# A nanobody against NAD(P)H-quinone oxidoreductase subunit J

The starting design is a 126-residue nanobody that sits against subunit J of the *Prochlorococcus marinus* NAD(P)H-quinone oxidoreductase, using all three CDR loops and part of its framework.

Target sequence: MNEETQTSELTNTDQGPQIEPGPISKWLNQKGLIHKLLEPDEIGIENLGVDPQQLFKIVSELKMNGFNYLQCQGGYDEGPGLSLVCFYHLMEMKDFNEGDKPREVRLKVFLDRNGSLRVPSLYKLFRGCDWQERETYDMFGINFDGHPHPKRLLMPEDWRGWPLRKDYIQPDFYEMQDAY

Starting nanobody: EVQLVESGGGLVQPGGSLRLSCAASGRTFSDDDMAWYRQAPGKGRELVAGIIWTGYTVYADSVKGRFTISRDNAKNTLYLQMNSLRPEDTAVYYCVAMVEDDDDDDPYGSRITDYWGQGTLVTVSS

Computed backbone of the complex, before any changes:
């Protein structure tokens, strides 16, 4: 009946699965950059949890050490009563035929939906994230401190609510009209 | 026609100082990130110091407190002040400009092209 906890001797704890640090987590640890391990994705890309106060510094260090491409910035909702998440996919873009695989990493910032929903904007590091941060704000209500144009992108400026949150209720302008 | 030309390398005794300069031409680099890399004999290239276009700086642990990166946008020139030099700082030092090309039609994708100088040799020897 037991699952694949056969490596319990490598962990000194409750026989549950353990997340091994990947090379990027080990590098961040050497730099003294605080983060936490998250489950890798289905193709093994390293996922790291990062506090908002650490985000700008960690991304600055990664960028200057080869992670020169912000492939994606976005958000998602873990569910009612749970976190809103701001995520970043960073990659190493190279022209060289080195034989090495490009490095990549996902960073995630978990935010209390009822608390401060603020992260530093990464516009000062990656100019191309302008619209992605605006979209994340527009859809989830996550504020990007220092963004040059911090306003809605897809919804009207006076729109009420955050449409991609899982507890979103569309404004009652059409909901009682049965206009289907 | 983008060119980066390093100067200021040479032979110096341990504990000494050098200032490297990187004269850039063919493009104004005030909106680009720039860095110094080094390559010691028999080793790969490593980041020494970087400066983001907004002025934020990053340093390798081995040089923190001894080296200072700066730039003068009016002169299109990057600098590295190296103090308290050690024999392990012996390397060829390269100036690098990291250019984010925003002419691309891709709404997510900026192309990043690195331009490298030819390098300047720093030898720290007693």
């Amino acid at each position: 009946m037991n699952e694949e906890t056969q490596t319990s001797e490598l962990t000194n704890t409750d026989q549950g699965p353990q997340i091994e640090p990947g090379p990027i987590s080990k590098w961040l640890n050497q730099k003294g950059l605080i983060h936490k391990l998250l489950e890798p994705d289905e193709i093994g890309i390293e996922n790291l949890g990062v506090d908002p106060q650490q985000l700008f510094k960690i991304v600055s260090e990664l960028k200057m050490n080869g992670f020169n491409y912000l492939q994606c910035q976005g958000g998602y909702d873990e569910g009612p009563g749970l976190s809103l998440v701001c995520f970043y996919h960073l990659m190493e873009m190279k022209d060289f035929n080195e034989g090495d695989k490009p490095r990549e990493v996902r960073l995630k910032v978990f935010l209390d939906r009822n608390g401060s929903l603020r992260v530093p904007s990464l516009y000062k590091l990656f100019r191309g994230c302008d619209w992605q941060e605006r979209e994340t704000y527009d859809m989830f209500g996550i504020n990007f401190d220092g963004h040059p144009h911090p306003k809605r992108l897809l919804m009207p400026e006076d729109w009420r609510g955050w449409p991609l949150r899982k507890d979103y209720i569309q404004p009652d302008f059409y909901e009682m009209q049965d206009a289907y | 026609e983008v060119q980066l030309v390093e100067s200021g390398g040479g032979l110096v005794q341990p504990g000494g100082s050098l200032r490297l300069s990187c004269a850039a031409s063919g493009r104004t680099f005030s909106d680009d990130d720039m860095a110094w890399y080094r390559q010691a004999p028999g080793k790969g290239r490593e980041l020494v110091a970087g400066i983001i276009w907004t002025g934020y700086t990053v340093y390798a642990d081995s040089v923190k407190g001894r080296f200072t990166i700066s730039r003068d946008n009016a002169k299109n020139t990057l600098y590295l002040q190296m103090n308290s030099l050690r024999p392990e700082d012996t390397a060829v030092y390269y100036c690098v400009a990291m250019v984010e090309d925003d002419d691309d039609d891709d709404p997510y994708g900026s192309r990043i092209t690195d331009y490298w100088g030819q390098g300047t040799l720093v030898t720290v020897s007693s």

Numbering runs sequentially along each chain, with no antibody scheme. Every structure and outcome here is a computed view of the interface, not a laboratory measurement.

The binder's Leu47, Ile52, Val58 and Met98 gather around Met64, on a target helix. Its Trp53 and Thr54 lie against target Lys124, while CDR3 reaches target Asn68 and Gln132. Salt bridges join binder Asp33, Asp61 and Glu100 to target Lys63, Lys31 and Arg127, respectively.

## CDR2, the helix and the Lys124 loop

The first trial changes binder tyrosine 56 to methionine and valine 58 to asparagine. Tyr56 rests on target Phe56 and Ser60, and Val58 on target Ser60, Glu61 and Met64. The takeaway for this pair is that predicted binding deteriorates sharply. No reliable pose emerges, perhaps because a flexible chain and a polar amide cover the helix poorly.

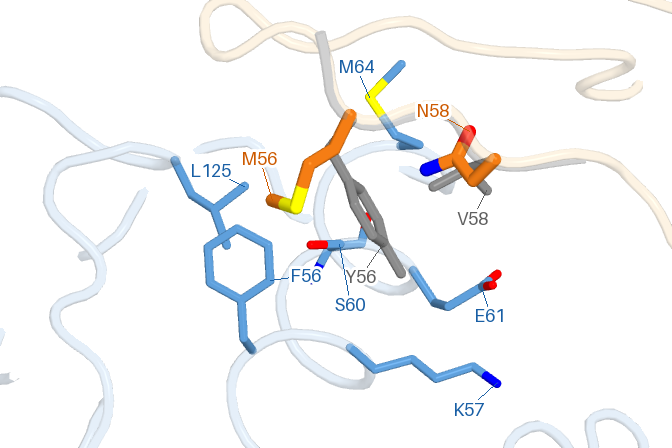
Tyrosine 56 to methionine and valine 58 to asparagine, overlaid on the earlier pose, with old side chains gray, new ones orange, and target residues including Phe56, Ser60 and Met64 blue. Only one of the repeated predictions is pictured each time, with dashes for its possible hydrogen bonds; only those that persist from model to model count as bonds in the text.

Next come tryptophan 53 to arginine and proline 107 to aspartate. Trp53 lies against target Lys124 and Arg127 and hydrogen-bonds to the Lys124 backbone, while Pro107 grazes target Gly128. Following these mutations, the binder is expected to hold about as tightly as the baseline, still the starting design, so neither is kept. Arg53 preserves both Lys124 interactions and binder Tyr56 gains a hydrogen bond to target Glu61, which may offset placing a positive charge near Arg127.

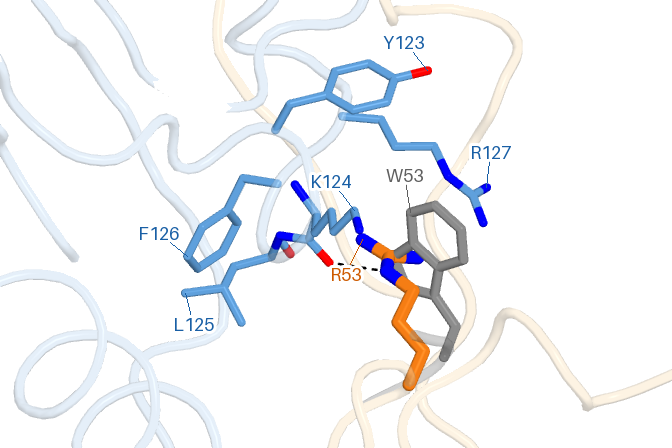
Tryptophan 53 to arginine, beside target Lys124 and Arg127.

## CDR3 and the neighboring CDR2 surface

The third trial takes threonine 54 to glutamate and tyrosine 108 to threonine. The old residues contact target Lys124 and Gln132, respectively. As for this pair, the modelled binder ends up binding about as well as before, and the baseline stays. Glu54 forms a salt bridge with Lys124, and binder Ser110 makes a backbone hydrogen bond with target Leu70. Such gains may balance looser contact at position 108 and the loss of binder Asp61's salt bridge.

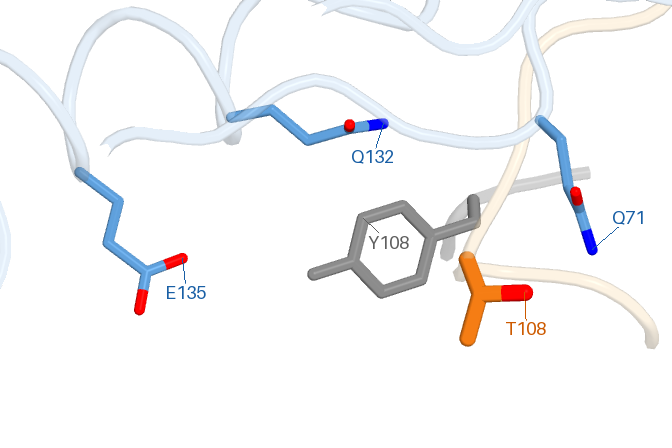
Tyrosine 108 to threonine, near target Gln71 and Gln132.

Now arginine 111 goes to lysine and isoleucine 112 to serine. Arg111 only brushes target Met93, and Ile112 leans on target Asn68. After these mutations, the binder is predicted to bind as before, and both are set aside. Lys111 settles against target Tyr69 and Met93, and Ser112 hydrogen-bonds to Asn68 through its backbone, apparently an even trade for the isoleucine's packing.

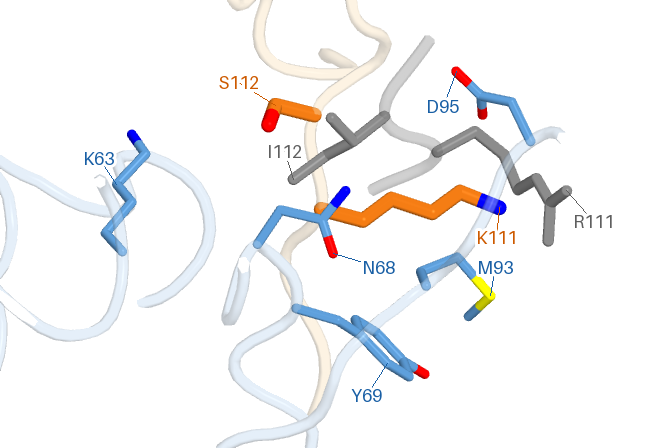
Arginine 111 to lysine and isoleucine 112 to serine, with target Asn68, Tyr69 and Met93.

The fifth trial changes glutamate 100 to tyrosine and glycine 109 to alanine. Glu100 pairs with target Arg127, while Gly109 scarcely meets target Tyr69. For this variant, the predicted strength of binding shrinks. Its placement is uncertain, but losing the charge pair or restricting the loop at the glycine could each be responsible.

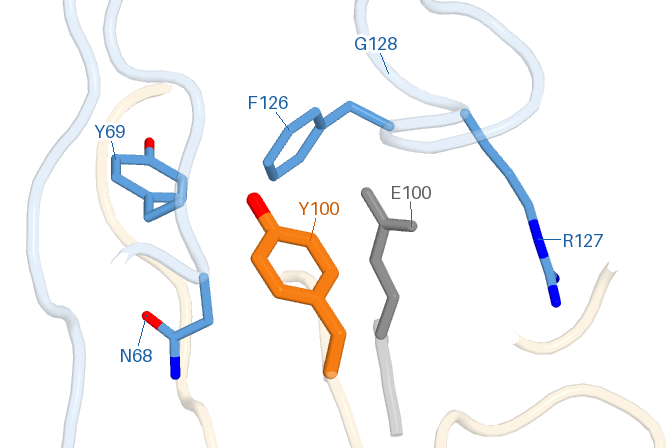
Glutamate 100 to tyrosine, near target Phe126, Arg127 and Gly128.

Glycine 50 to aspartate comes with serine 110 to tyrosine. Both old residues make glancing contacts, Gly50 with target Met64 and Ser110 with target Tyr69 and Gly128. Here the takeaway is that computed binding deteriorates severely. There is no dependable pose to inspect, though a charge beside the methionine or a bulky ring in place of serine may be hard to accommodate.

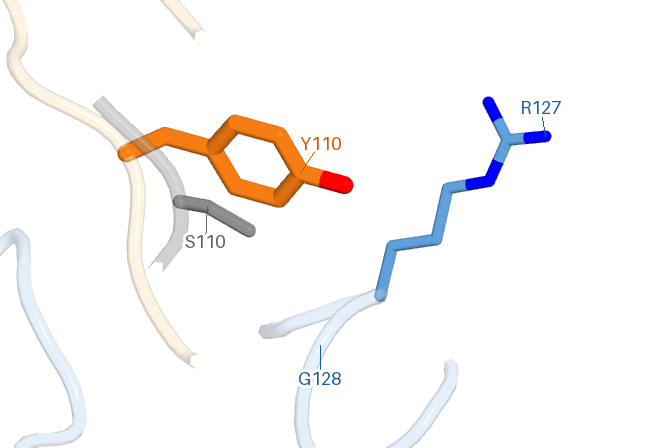
Serine 110 to tyrosine, beside target Arg127 and Gly128.

The seventh trial changes isoleucine 52 to tyrosine and isoleucine 112 to phenylalanine. Ile52 touches target Met64 and Leu125, and Ile112 touches target Asn68. Following these mutations, the binder is predicted to bind far more tightly, and it becomes the baseline.

Tyr52 keeps the old contacts, extends to target Ser60 and Lys63, and hydrogen-bonds to the Ser60 backbone. Phe112 lies against target Lys63, Asn68 and Phe126, with backbone hydrogen bonds to Asn68. The rings plausibly fill space the isoleucines left open, although this trial cannot divide the credit.

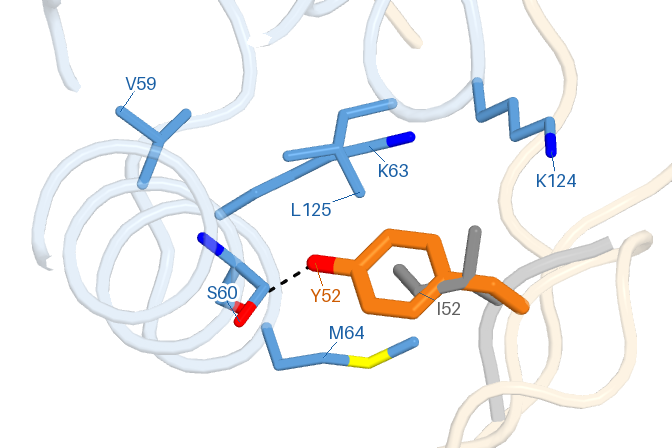
Isoleucine 52 to tyrosine, among target Ser60, Lys63, Met64 and Leu125.

## Around target Met64 and Arg127

Next, tyrosine 52 goes to leucine and phenylalanine 112 back to isoleucine, replacing the rings that both touch target Lys63. With this pair, the modelled binder ends up binding far worse, with no trustworthy pose. The variant differs from the start only by Leu52, which suggests that hydrophobicity alone is not enough there and shape matters too.

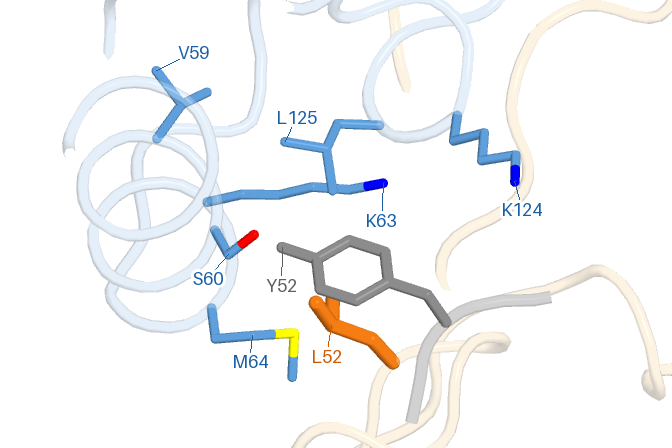
Tyrosine 52 to leucine, with target Ser60, Lys63 and Met64.

The ninth trial changes isoleucine 51 to tyrosine and threonine 54 to tyrosine. Ile51 hardly reaches target Met64, and Thr54 rests on target Lys124. After these mutations, the binder is expected to bind much more loosely. The tyrosines make the same contacts, but binder Tyr56 and Val58 leave target Ser60, and binder Asp61 loses its salt bridge. Position 51 usually faces a nanobody's core, so extra bulk there may distort CDR2.

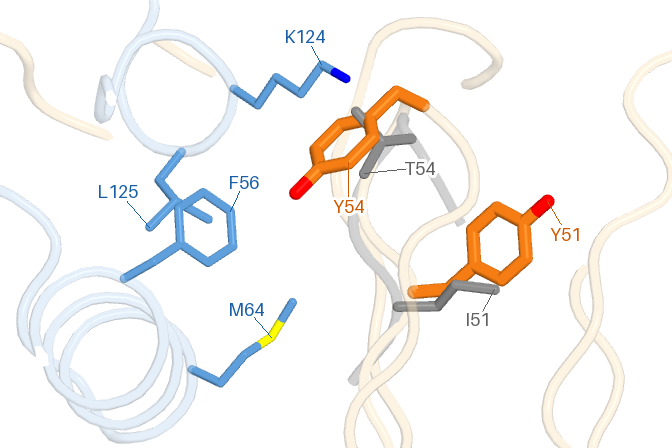
Isoleucine 51 and threonine 54, each to tyrosine, with target Met64 and Lys124.

Isoleucine 51 to tryptophan is then paired with glutamate 100 to methionine. Ile51 is marginal to the interface, while Glu100 now has hydrogen bonds to the backbone of target Arg127 and Gly128 as well as its salt bridge. For this variant, predicted binding strength shrinks greatly. The pose is unresolved, and both crowding at position 51 and the missing carboxylate are plausible causes.

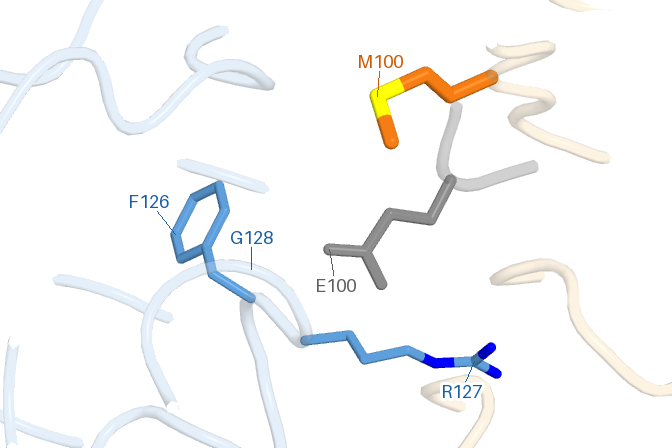
Glutamate 100 to methionine, beside target Phe126, Arg127 and Gly128.

The eleventh trial takes aspartate 31 to tyrosine and tyrosine 56 to glutamate. Asp31 hydrogen-bonds through its backbone to target Arg127, and Tyr56 covers target Phe56 and Ser60. The takeaway is that modelled binding deteriorates steeply. Tyr31 retains the backbone bond, but Glu56 only skims Phe56, and binder Tyr52 and Val58 each lose some contact with the helix. A carboxylate is probably a poor partner for this aromatic patch, though position 31 may contribute.

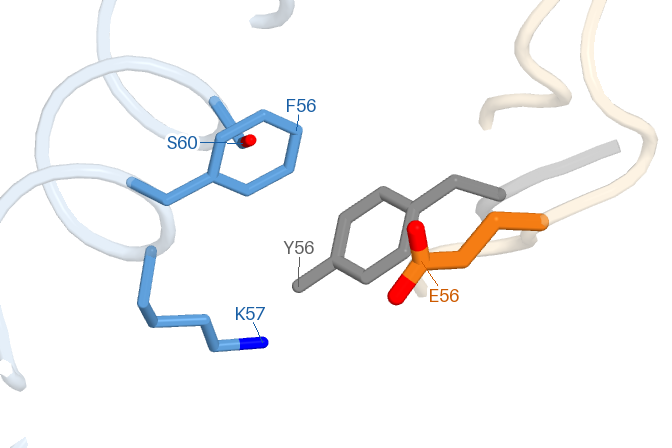
Tyrosine 56 to glutamate, near target Phe56, Lys57 and Ser60.

Then come isoleucine 51 to valine and tyrosine 52 to phenylalanine. Ile51 grazes target Met64, while Tyr52 lies along the helix, bonded to the backbone of target Ser60. Following these mutations, the binder is predicted to bind less tightly. Phe52 keeps the same packing partners but lacks the hydrogen bond. That points to the hydroxyl, although an effect of Val51 cannot be excluded.

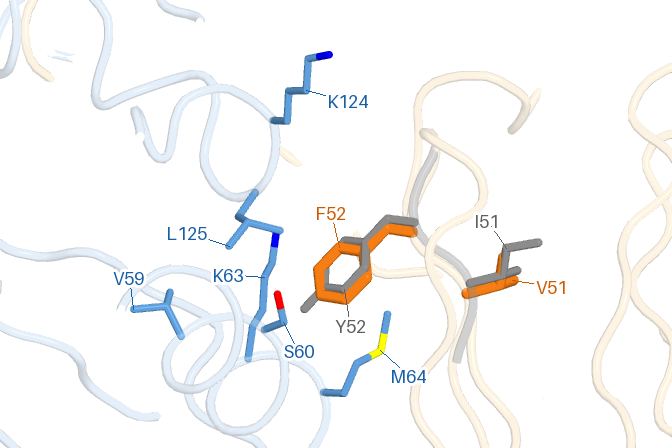
Isoleucine 51 to valine and tyrosine 52 to phenylalanine, with target Ser60, Met64 and Leu125.

## From the target's Asn68 strand to its Lys124 loop

The thirteenth trial changes threonine 54 to tryptophan and phenylalanine 112 to asparagine. Thr54 contacts target Lys124, and Phe112 contacts target Lys63, Asn68 and Phe126. As for this pair, the computed binder ends up binding about as well as before, and the baseline is unchanged. Asn112 keeps only a backbone bond to Asn68. Trp54 spreads onto target Phe56 and Leu125, possibly compensating for packing lost at binder positions 53, 56 and 112.

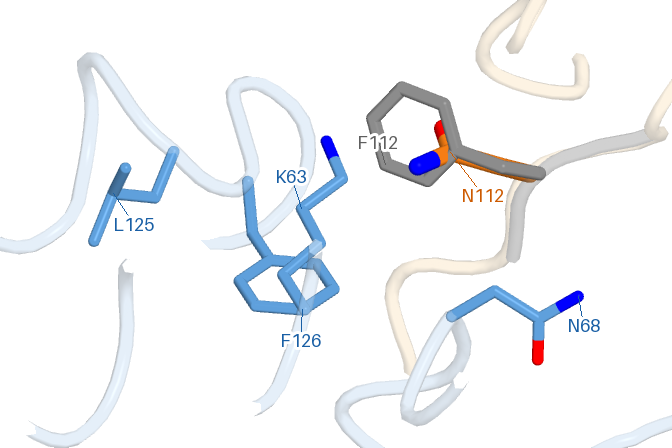
Phenylalanine 112 to asparagine, among target Lys63, Asn68 and Phe126.

Aspartate 33 to arginine comes with serine 110 to asparagine. Asp33 pairs with target Lys63, while Ser110 fits against target Phe126 and Gly128 and shares a backbone hydrogen bond with target Leu70. After these mutations, the binder is expected to bind far more loosely. No convincing pose is found. Repulsion between Arg33 and Lys63 is a natural suspect, but position 110 may also lack room.

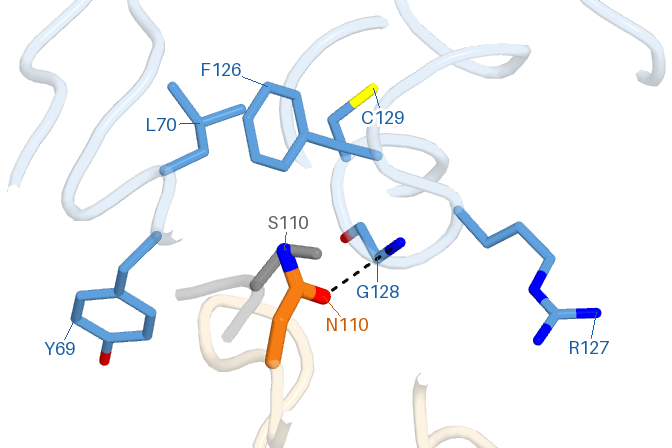
Serine 110 to asparagine, near target Leu70, Phe126 and Gly128.

Next are aspartate 106 to tryptophan and arginine 111 to aspartate. Asp106 brushes target Tyr69, and Arg111 now lies against it. For this variant, the predicted strength of binding shrinks. Neither new residue keeps a consistent target contact. Tyr69 may prefer a long, positive side chain, which would fit the earlier tolerance of Lys111.

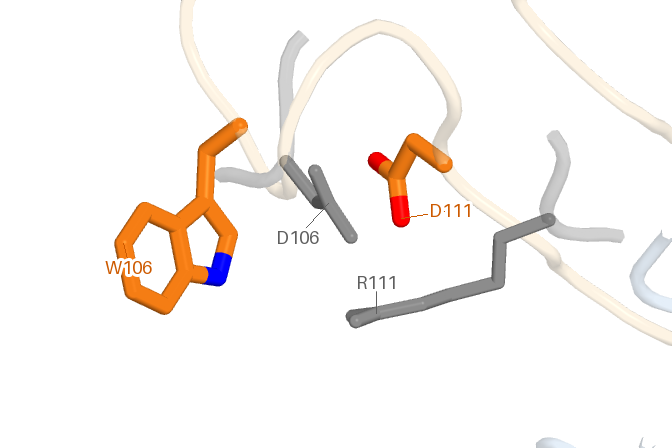
Aspartate 106 to tryptophan and arginine 111 to aspartate, with the old binder overlaid on the new pose and no target residue near enough to draw.

The sixteenth trial changes tryptophan 53 to phenylalanine and threonine 54 to serine. Trp53 contacts target Tyr123, Lys124 and Arg127 and bonds to the Lys124 backbone, while Thr54 rests on that same lysine. The takeaway here is that predicted binding improves, and both mutations are kept.

The pose shifts, with Phe53 against target Lys124, Leu125 and Arg127 and Ser54 taking over the hydrogen bond. Binder Asp31 trades its backbone bond to Arg127 for a salt bridge, and binder Asp61 loses its bridge to target Lys31. Together, the smaller side chains may let the loop seat better.

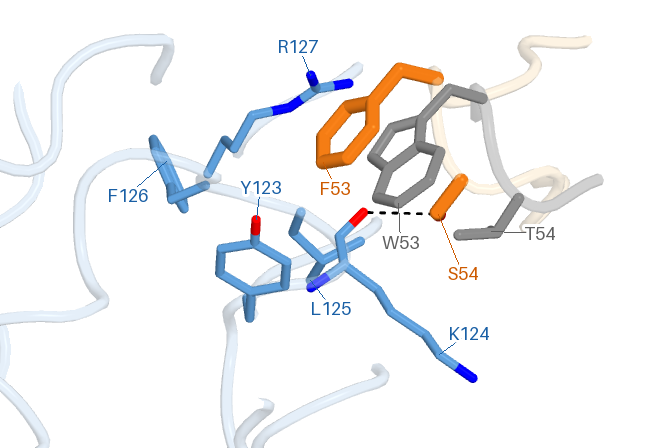
Tryptophan 53 to phenylalanine and threonine 54 to serine, beside target Lys124, Leu125 and Arg127.

## The whole interface

This last variant is the best overall. It carries Tyr52, Phe53, Ser54 and Phe112, has a confidently modelled interface, and is predicted to bind far better than the start.

Final nanobody: EVQLVESGGGLVQPGGSLRLSCAASGRTFSDDDMAWYRQAPGKGRELVAGIYFSGYTVYADSVKGRFTISRDNAKNTLYLQMNSLRPEDTAVYYCVAMVEDDDDDDPYGSRFTDYWGQGTLVTVSS

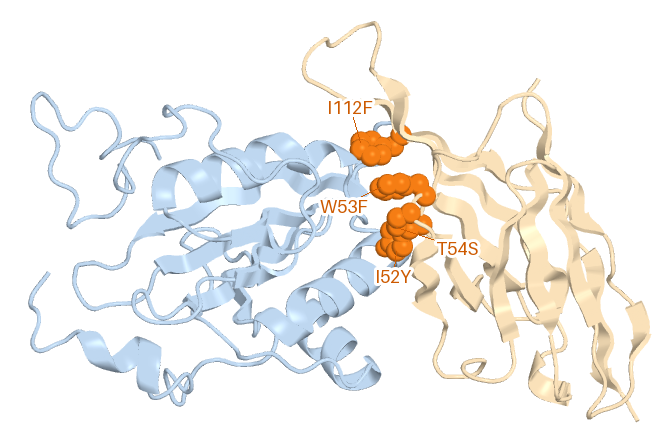
The final complex, with the target pale blue, the binder pale orange and side chains that differ from the start as orange spheres.

The predictions favor a binder that surrounds target Met64 with nonpolar surface from Leu47, Val58 and Met98, plus a tyrosine at 52 that both packs against the helix and bonds to its backbone. They also favor aromatic cover for target Phe56, supplied here by Tyr56, and a hydrogen bond to the target's Lys124 backbone, best served by Phe53 with Ser54. Acidic binder residues at 31 and 33 complement target Arg127 and Lys63, whereas Asp61's salt bridge appears dispensable. Binder Phe112 finishes against target Asn68, Tyr69 and Met93, though small polar residues there are tolerated in the pairs tested.

Because every mutation came with a partner, the cautions are inferences. The predictions disfavor replacing binder Ile51, enlarging Ser110, losing the tyrosine at 52, or placing a positive charge at 33 or a negative one at 50, 56 or 111. They also favor keeping Glu100, although the final pose shows no clear contact for it.